A minibinder for a CopY family transcriptional regulator

A tyrosine stands out at our site on the target, a CopY family transcriptional regulator from unclassified Euryarchaeota. It sits on a threonine-rich helix, near strands bearing aromatic and charged side chains.

The target sequence: MLGPLEREVIAVLARHGEATTRDVLLDLRRGGKAVAYTTVSTILTRLHGKGLIERRSEAFKGGERYVYRYRDIEEQYIDSLLGGLITTFGPEGVSHLAARIGSLTEADIEKIRQRLPR

Our 64-residue starting binder: MKLTKKQKAEVLAEGRKLAKEAKDKGYSQDEAEESLENHALIKLGKFSESERSSVLREMYRFLQ

Backbone model:
């Protein structure tokens, strides 16, 4: 399951298409987030390990740096959530969610949206 | 999984060389810091965030 900061990092990548760890860090800091470089690099590594973003390396100032690239991940993100439910609650957890989703109306979705933190 | 003393010393020695190169070639402070940050990420990516952060803090001192 993706945490709040992980979702924000993906959003930064979506805006840039491609970005280094430092590009993401600076974007988050311009948006008012007080995050350390190693926090951002850990998140990017985790997202890449999950297959949710792409990574390549390139030469930089006597060494290398990673460049991350946004993927359209809606289906992959949903699959990650389902995997977490199966891991936590077994396949019945997924079945219960599917039943609940199947009964949602647009009004229900709007009520849920109004309860989310800003 | 756990960063050994030998691994840490090796990464720090490499970081010192990167810092010296940055000074010799006249890279800006931002460029030098980025070089060390990339080094920590590439060499220590499989270790915990805490271990990477600790080593990176030591390497930043090489630029002082």
């Amino acid at each position: 399951m993706l945490g709040p900061l992980e979702r924000e990092v993906i959003a930064v990548l979506a805006r840039h298409g491609e970005a280094t760890t430092r590009d993401v860090l600076l974007d988050l800091r311009r948006g008012g987030k007080a995050v350390a470089y190693t926090t951002v690099s850990t998140i990017l590594t985790r997202l890449h390990g999950k297959g949710l973003i792409e990574r390549r390396s390139e030469a930089f100032k006597g060494g290398e740096r990673y460049v991350y690239r946004y993927r359209d991940i809606e289906e992959q993100y949903i699959d990650s959530l389902l995997g977490g439910l199966i891991t936590t609650f077994g396949p019945e957890g997924v079945s219960h969610l599917a039943a609940r989703i199947g009964s949602l109306t647009e009004a229900d979705i709007e009520k849920i949206r109004q309860r989310l933190p800003r | 999984m756990k960063l050994t003393k030998k691994q840490k010393a090796e990464v720090l020695a490499e970081g010192r060389k990167l810092a010296k190169e940055a000074k010799d070639k006249g890279y800006s402070q931002d460029e030098a810091e980025e070089s060390l940050e990339n080094h920590a990420l590439i060499k220590l990516g499989k270790f915990s965030e805490s271990e990477r952060s600790s080593v990176l803090r030591e390497m930043y001192r090489f630029l002082q």

Every structure and binding effect here is computed, not measured. We compare each variant with the reference, the best design so far, and all changes are in the binder.

Variant 1. We begin with Ile42→Lys + Glu49→Ser. Ile42, on helix 2, rests against target Glu64 and Tyr66, while Glu49, on helix 3, touches target Thr38 and hydrogen-bonds to Thr39. The pair is predicted to diminish binding. No reliable pose emerges, and either change could be responsible.

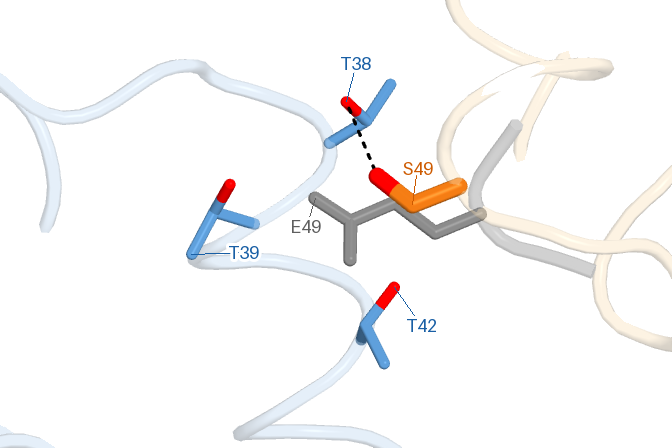
Glu49→Ser near target Thr38, Thr39 and Thr42, with the old side chain gray, the new one orange and target residues blue. In every panel, a dashed line is a polar contact in that particular model; only those that persist from model to model count as bonds in the text.

Variant 2. Glu31→Gln + Glu34→Trp replaces helix 2 acids that form salt bridges with target Lys61 and Arg65, respectively. Predicted binding diminishes. The binder's placement is uncertain, but losing those charge pairs may contribute.

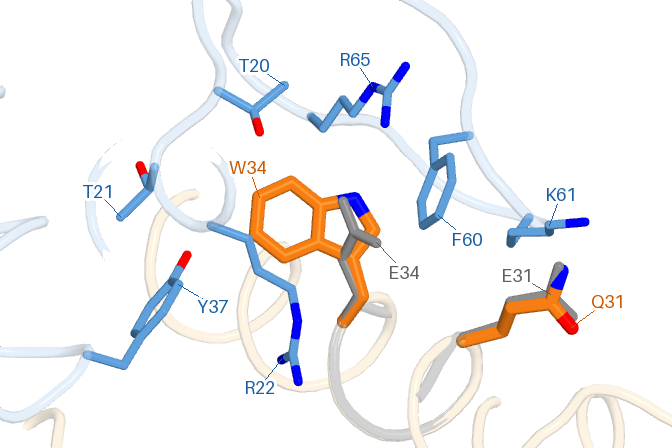
Glu31→Gln + Glu34→Trp overlaid on the reference pose, near target Phe60, Lys61 and Arg65.

Variant 3. Leu41→Glu puts an acid where helix 2 leans on target Ser41 and Tyr66. This is predicted to boost binding greatly, and it becomes the reference. Glutamate keeps those contacts and hydrogen-bonds to target Thr21, Tyr37 and Tyr68, while binder Ile42 gains contact with target Arg65. A carboxylate probably suits this hydroxyl-rich patch because it accepts hydrogen bonds that leucine cannot.

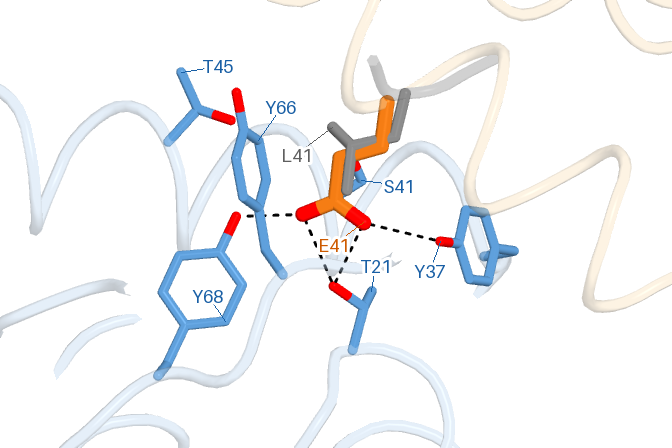
Leu41→Glu among target Thr21, Tyr37, Ser41, Tyr66 and Tyr68.

Variant 4. Arg61→Lys alters a helix 3 residue with no lasting target contact. Predicted binding is essentially unchanged, so the reference stands. Lysine finds no partner either.

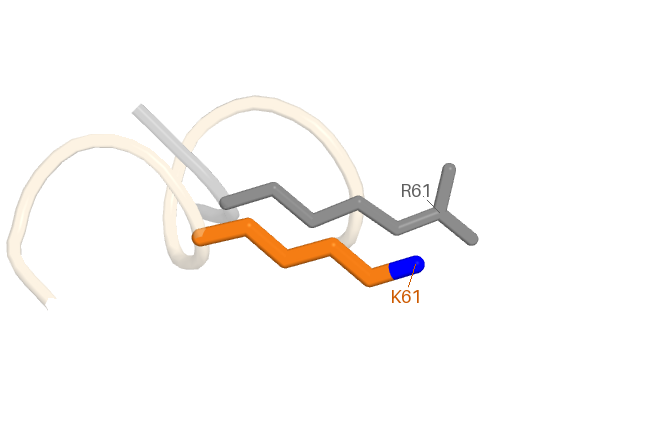
Arg61→Lys, with no target residue close enough to draw.

Variant 5. Now consider Glu21→Ser + Glu34→Leu. Glu21, on helix 1, grazes target Gly62; Glu34 lies against target Arg22 and Phe60 and pairs with Arg65. The changes are predicted to diminish binding. Serine has no stable contact, and leucine keeps the packing without the salt bridge, so a nonpolar side chain may suit this charged neighborhood less well.

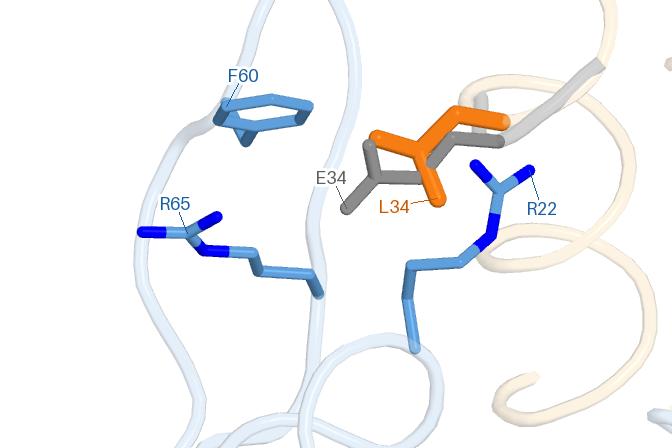
Glu34→Leu beside target Arg22, Phe60 and Arg65.

Variant 6. Asn38→Lys + Glu41→Tyr + Leu56→Val alters Glu41's hydrogen-bond network, Asn38's contact with target Arg65, and Leu56's light touch on target Tyr37 and Thr38. Predicted binding diminishes sharply, with no dependable pose. Losing the carboxylate is a likely cause, though lysine might also repel target Arg65.

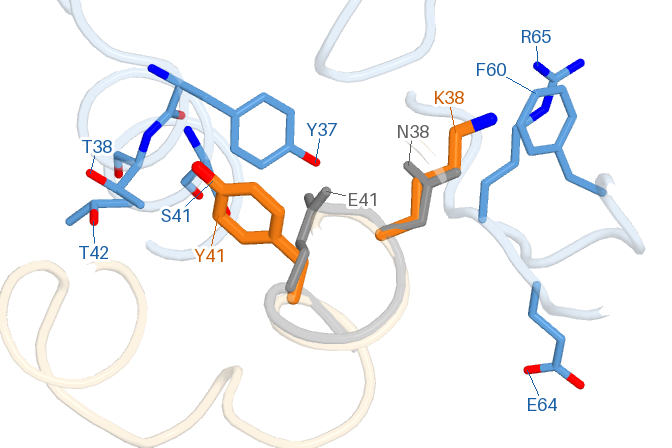
Asn38→Lys + Glu41→Tyr overlaid on the reference pose, near target Tyr37, Ser41 and Arg65.

Variant 7. On helix 3, Glu49→Lys + Leu56→Met replaces the acid bonded to target Thr39 and the leucine skimming target Tyr37 and Thr38. Together they are predicted to diminish binding. Methionine meets target Thr38, and binder Arg52 gains a hydrogen bond to target Ser41. Lysine still bonds to target Thr39 but no longer to its backbone, a loss that may outweigh those gains.

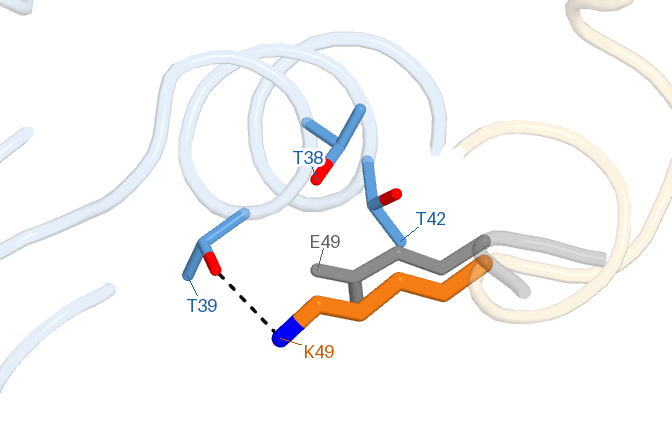
Glu49→Lys beside target Thr38, Thr39 and Thr42.

Variant 8. Glu41→Trp changes only the residue bonded to target Thr21, Tyr37 and Tyr68. It is predicted to diminish binding severely, and the binder cannot be placed reliably. The bulky ring presumably fits poorly and cannot accept the carboxylate's hydrogen bonds.

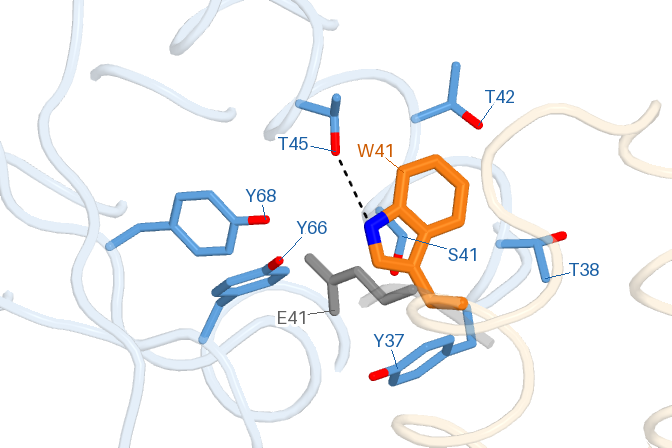
Glu41→Trp near target Tyr37, Ser41, Tyr66 and Tyr68.

Variant 9. Asp24→Asn neutralizes a helix 1 residue that has no regular target partner. Predicted binding holds level, and we keep the reference. Asparagine also stays clear, so this charge seems unimportant to the interface.

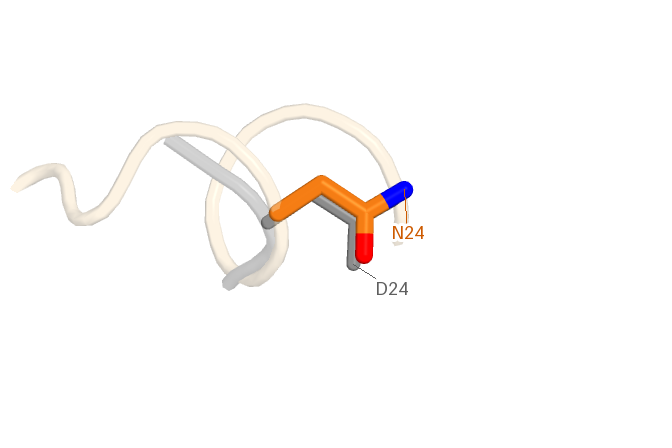
Asp24→Asn, with no target residue within drawing range.

Variant 10. Next comes Ser35→Tyr + Glu49→Tyr + Arg52→Ser. Ser35 brushes target Phe60 and Lys61, while Glu49 and Arg52 hydrogen-bond to target Thr39 and Thr42, respectively. The prediction is greatly diminished binding. Tyr35 bonds to the backbone of target Lys61, but binder Glu31 loses its packing there. Tyr49 preserves packing, yet the hydrogen bonds to both threonines disappear, which may explain part of the drop.

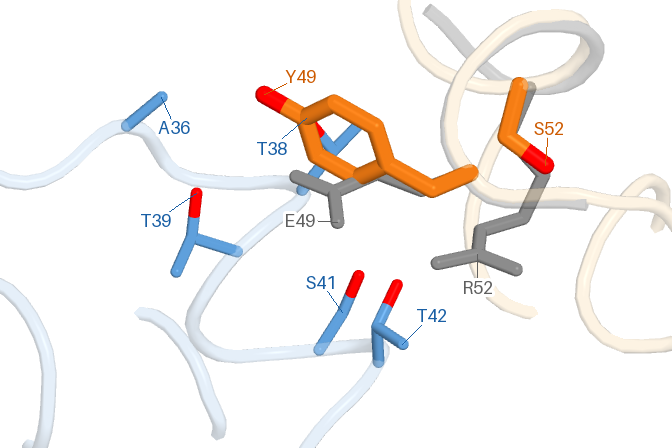
Glu49→Tyr + Arg52→Ser near target Thr38, Thr39 and Thr42.

Variant 11. Glu37→Ile + Arg52→Ser + Leu56→Ile spans two helices. Glu37 pairs with target Arg22 and makes a backbone hydrogen bond to target Tyr37; Arg52 bonds to target Thr42, and Leu56 makes only glancing contact. Predicted binding stays about the same, and the reference remains. The pose shifts: Ile37 meets target Tyr37 and Thr38, and binder Glu41 bonds to target Ser41, while contacts with target Lys61 are lost. Gains and losses plausibly cancel.

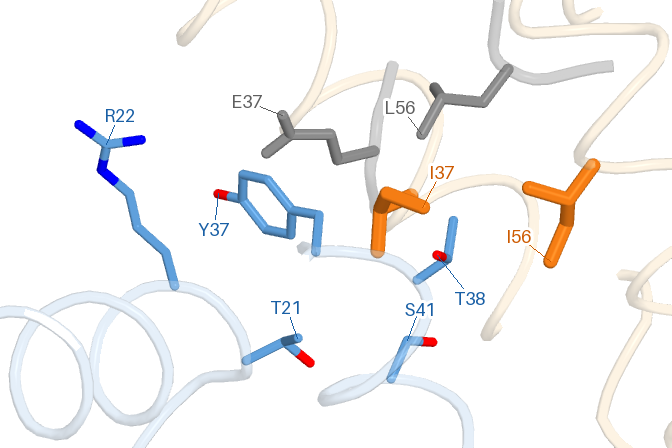
Glu37→Ile + Leu56→Ile near target Arg22, Tyr37 and Thr38.

Variant 12. Tyr27→Glu + Glu31→His changes a loop residue and a helix residue that both lie against target Lys61. This is predicted to diminish binding. Glu27 scarcely reaches the lysine, and His31 offers a hydrogen bond in place of a salt bridge, suggesting a looser hold.

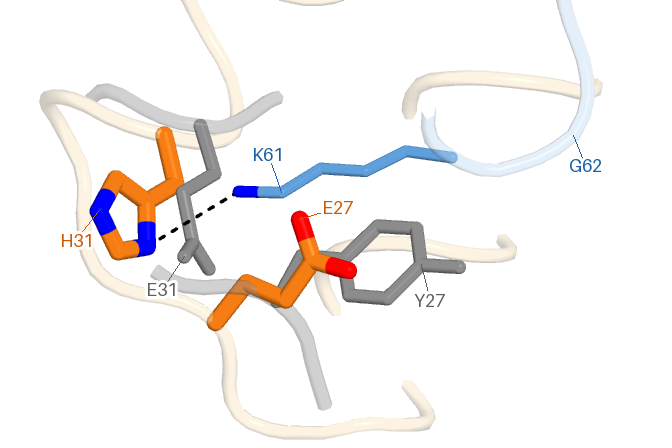
Tyr27→Glu + Glu31→His beside target Lys61 and Gly62.

Variant 13. Glu34→Arg + Met59→Leu reverses the charge paired with target Arg65 and swaps a helix 3 residue without lasting target contact. The combination is predicted to boost binding and becomes the reference. Arg34 still lies against target Arg22 and Phe60, despite sharing Arg22's charge, and binder Asp30 loses its salt bridge to that arginine. Those contacts don't explain the gain. It may come from helix 3, where Arg52 now engages target Ser41 and Leu56 settles against target Tyr37.

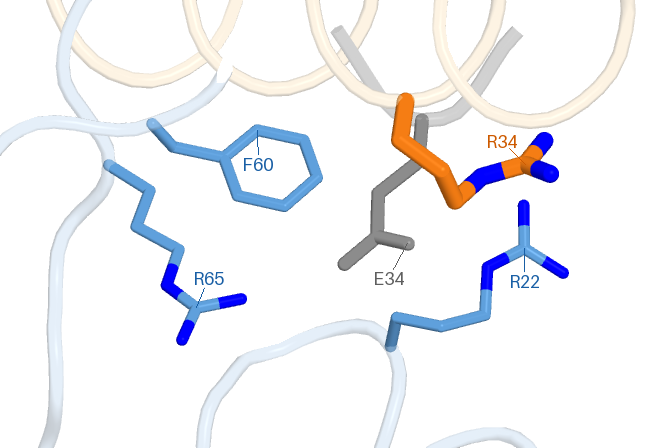
Glu34→Arg beside target Arg22, Phe60 and Arg65.

Variant 14. Tyr27→Gly + Glu49→Asp + Leu56→Glu alters residues touching target Lys61, Thr39 and Tyr37, respectively. Predicted binding diminishes steeply, leaving no trustworthy pose. Removing a ring, shortening an acid and charging a hydrophobic contact could each contribute.

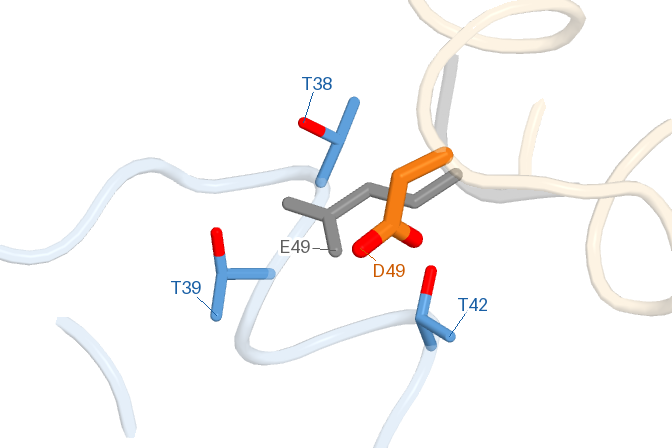
Glu49→Asp overlaid on the reference pose, near target Thr38, Thr39 and Thr42.

Variant 15. Take Gly45→Glu + Arg52→Leu + Leu56→Phe. The loop glycine grazes target Thr45, Arg52 bonds to target Ser41 and Thr42, and Leu56 rests on target Tyr37. The set is predicted to diminish binding. Glu45 reaches target Arg55 and Tyr66, and both new hydrophobic residues meet target Thr38. However, binder Glu41 loses target Tyr66 and Tyr68 while gaining a bond to Ser41, perhaps a costly trade.

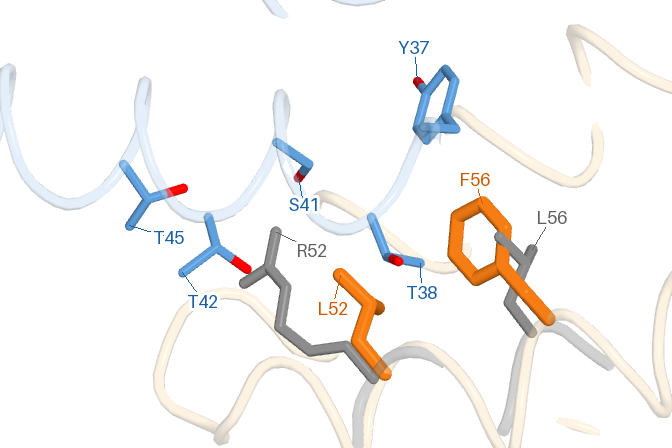
Arg52→Leu + Leu56→Phe near target Tyr37, Thr38, Ser41 and Thr42.

Variant 16. Asn38→Asp turns the helix 2 amide against target Arg65 into an acid. This is predicted to diminish binding greatly. Without a reliable pose the reason is uncertain, but another negative charge near binder Glu41 and target Glu64 may be unfavorable.

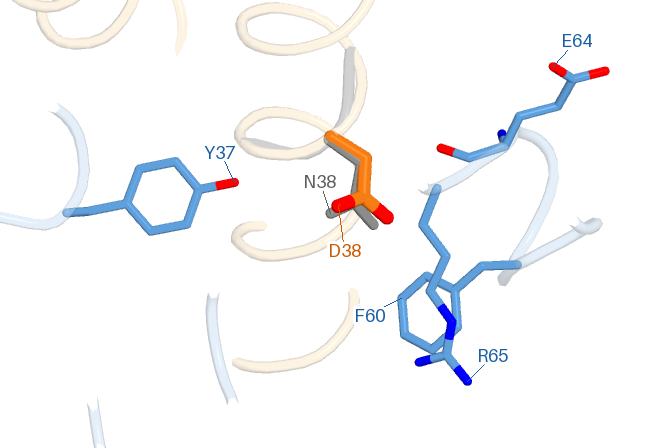
Asn38→Asp overlaid on the reference pose, near target Tyr37, Glu64 and Arg65.

Variant 17. Asp30→Glu + Arg34→Glu lengthens a currently unpartnered acid and restores glutamate against target Arg22 and Phe60. Predicted binding diminishes. Glu30 just brushes target Arg22, and Glu34 regains its bridge to target Arg65. Since binder Leu59 remains, this suggests that Arg34 helps, without isolating its effect.

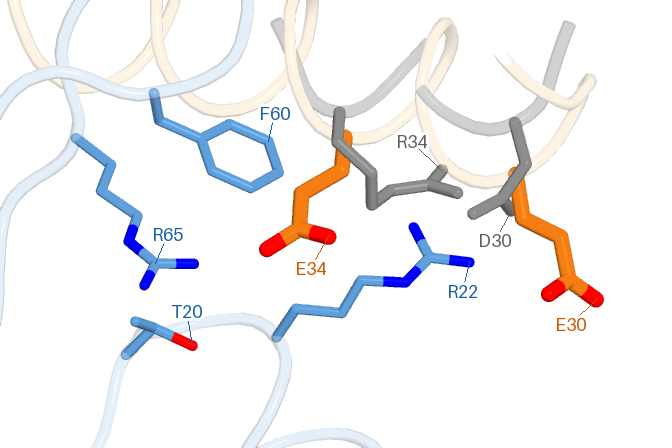
Asp30→Glu + Arg34→Glu near target Arg22, Phe60 and Arg65.

Variant 18. In Asp30→Glu + Arg52→Phe + Arg61→Lys, only Arg52 has steady partners, target Ser41 and Thr42. The trio is predicted to boost binding and becomes the reference. Phe52 lies against target Thr38 and Ser41, and binder Glu41 gains a hydrogen bond to that serine. Glu30 and Lys61 remain unengaged, making the ring a plausible, though unproven, source of the gain.

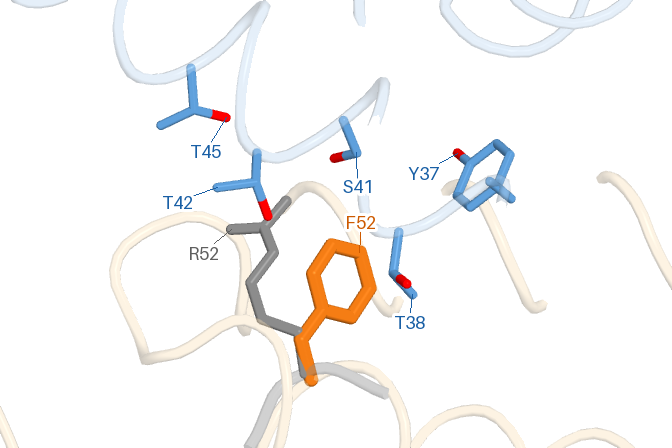
Arg52→Phe near target Thr38, Ser41 and Thr42.

Variant 19. Glu31→Pro + Glu37→Trp + Ile42→Asp replaces the acids paired with target Lys61 and Arg22, and the isoleucine against target Glu64, Arg65 and Tyr66. Predicted binding diminishes drastically, with no credible pose. Proline may distort helix 2, tryptophan may crowd the interface, and aspartate may repel target Glu64.

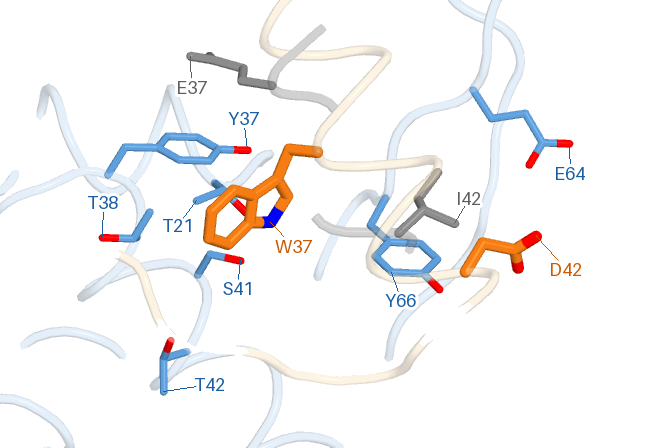
Glu37→Trp + Ile42→Asp overlaid on the reference pose, near target Tyr37, Glu64 and Tyr66.

Our best design is therefore variant 18, carrying Asp30→Glu + Glu34→Arg + Leu41→Glu + Arg52→Phe + Met59→Leu + Arg61→Lys. Its interface is modelled confidently, and it is predicted to bind far better than the start.

Its sequence: MKLTKKQKAEVLAEGRKLAKEAKDKGYSQEEAERSLENHAEIKLGKFSESEFSSVLRELYKFLQ

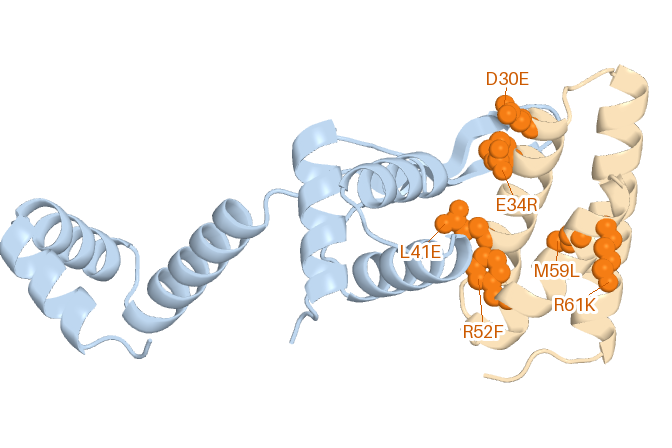
The final complex, with the target pale blue, the binder pale orange and side chains that differ from the start as orange spheres.

So what does this target want? Above all, the predictions favor glutamate at binder position 41, hydrogen-bonding to target Thr21, Tyr37, Ser41 and Tyr68. Beside it, they favor neutral Asn38 and, less directly, hydrophobic Ile42 against the target's strands.

Combined changes give more tentative support to binder Tyr27 and Glu31 at target Lys61, Arg34 against target Phe60, and Glu49 bonding to target Thr39. Nonpolar Phe52 and Leu56 appear to suit the target's threonine-rich helix.

The predictions argue against aromatic bulk at binder position 41, an acid at 38, and new outlying contacts that come at the expense of Glu41's network.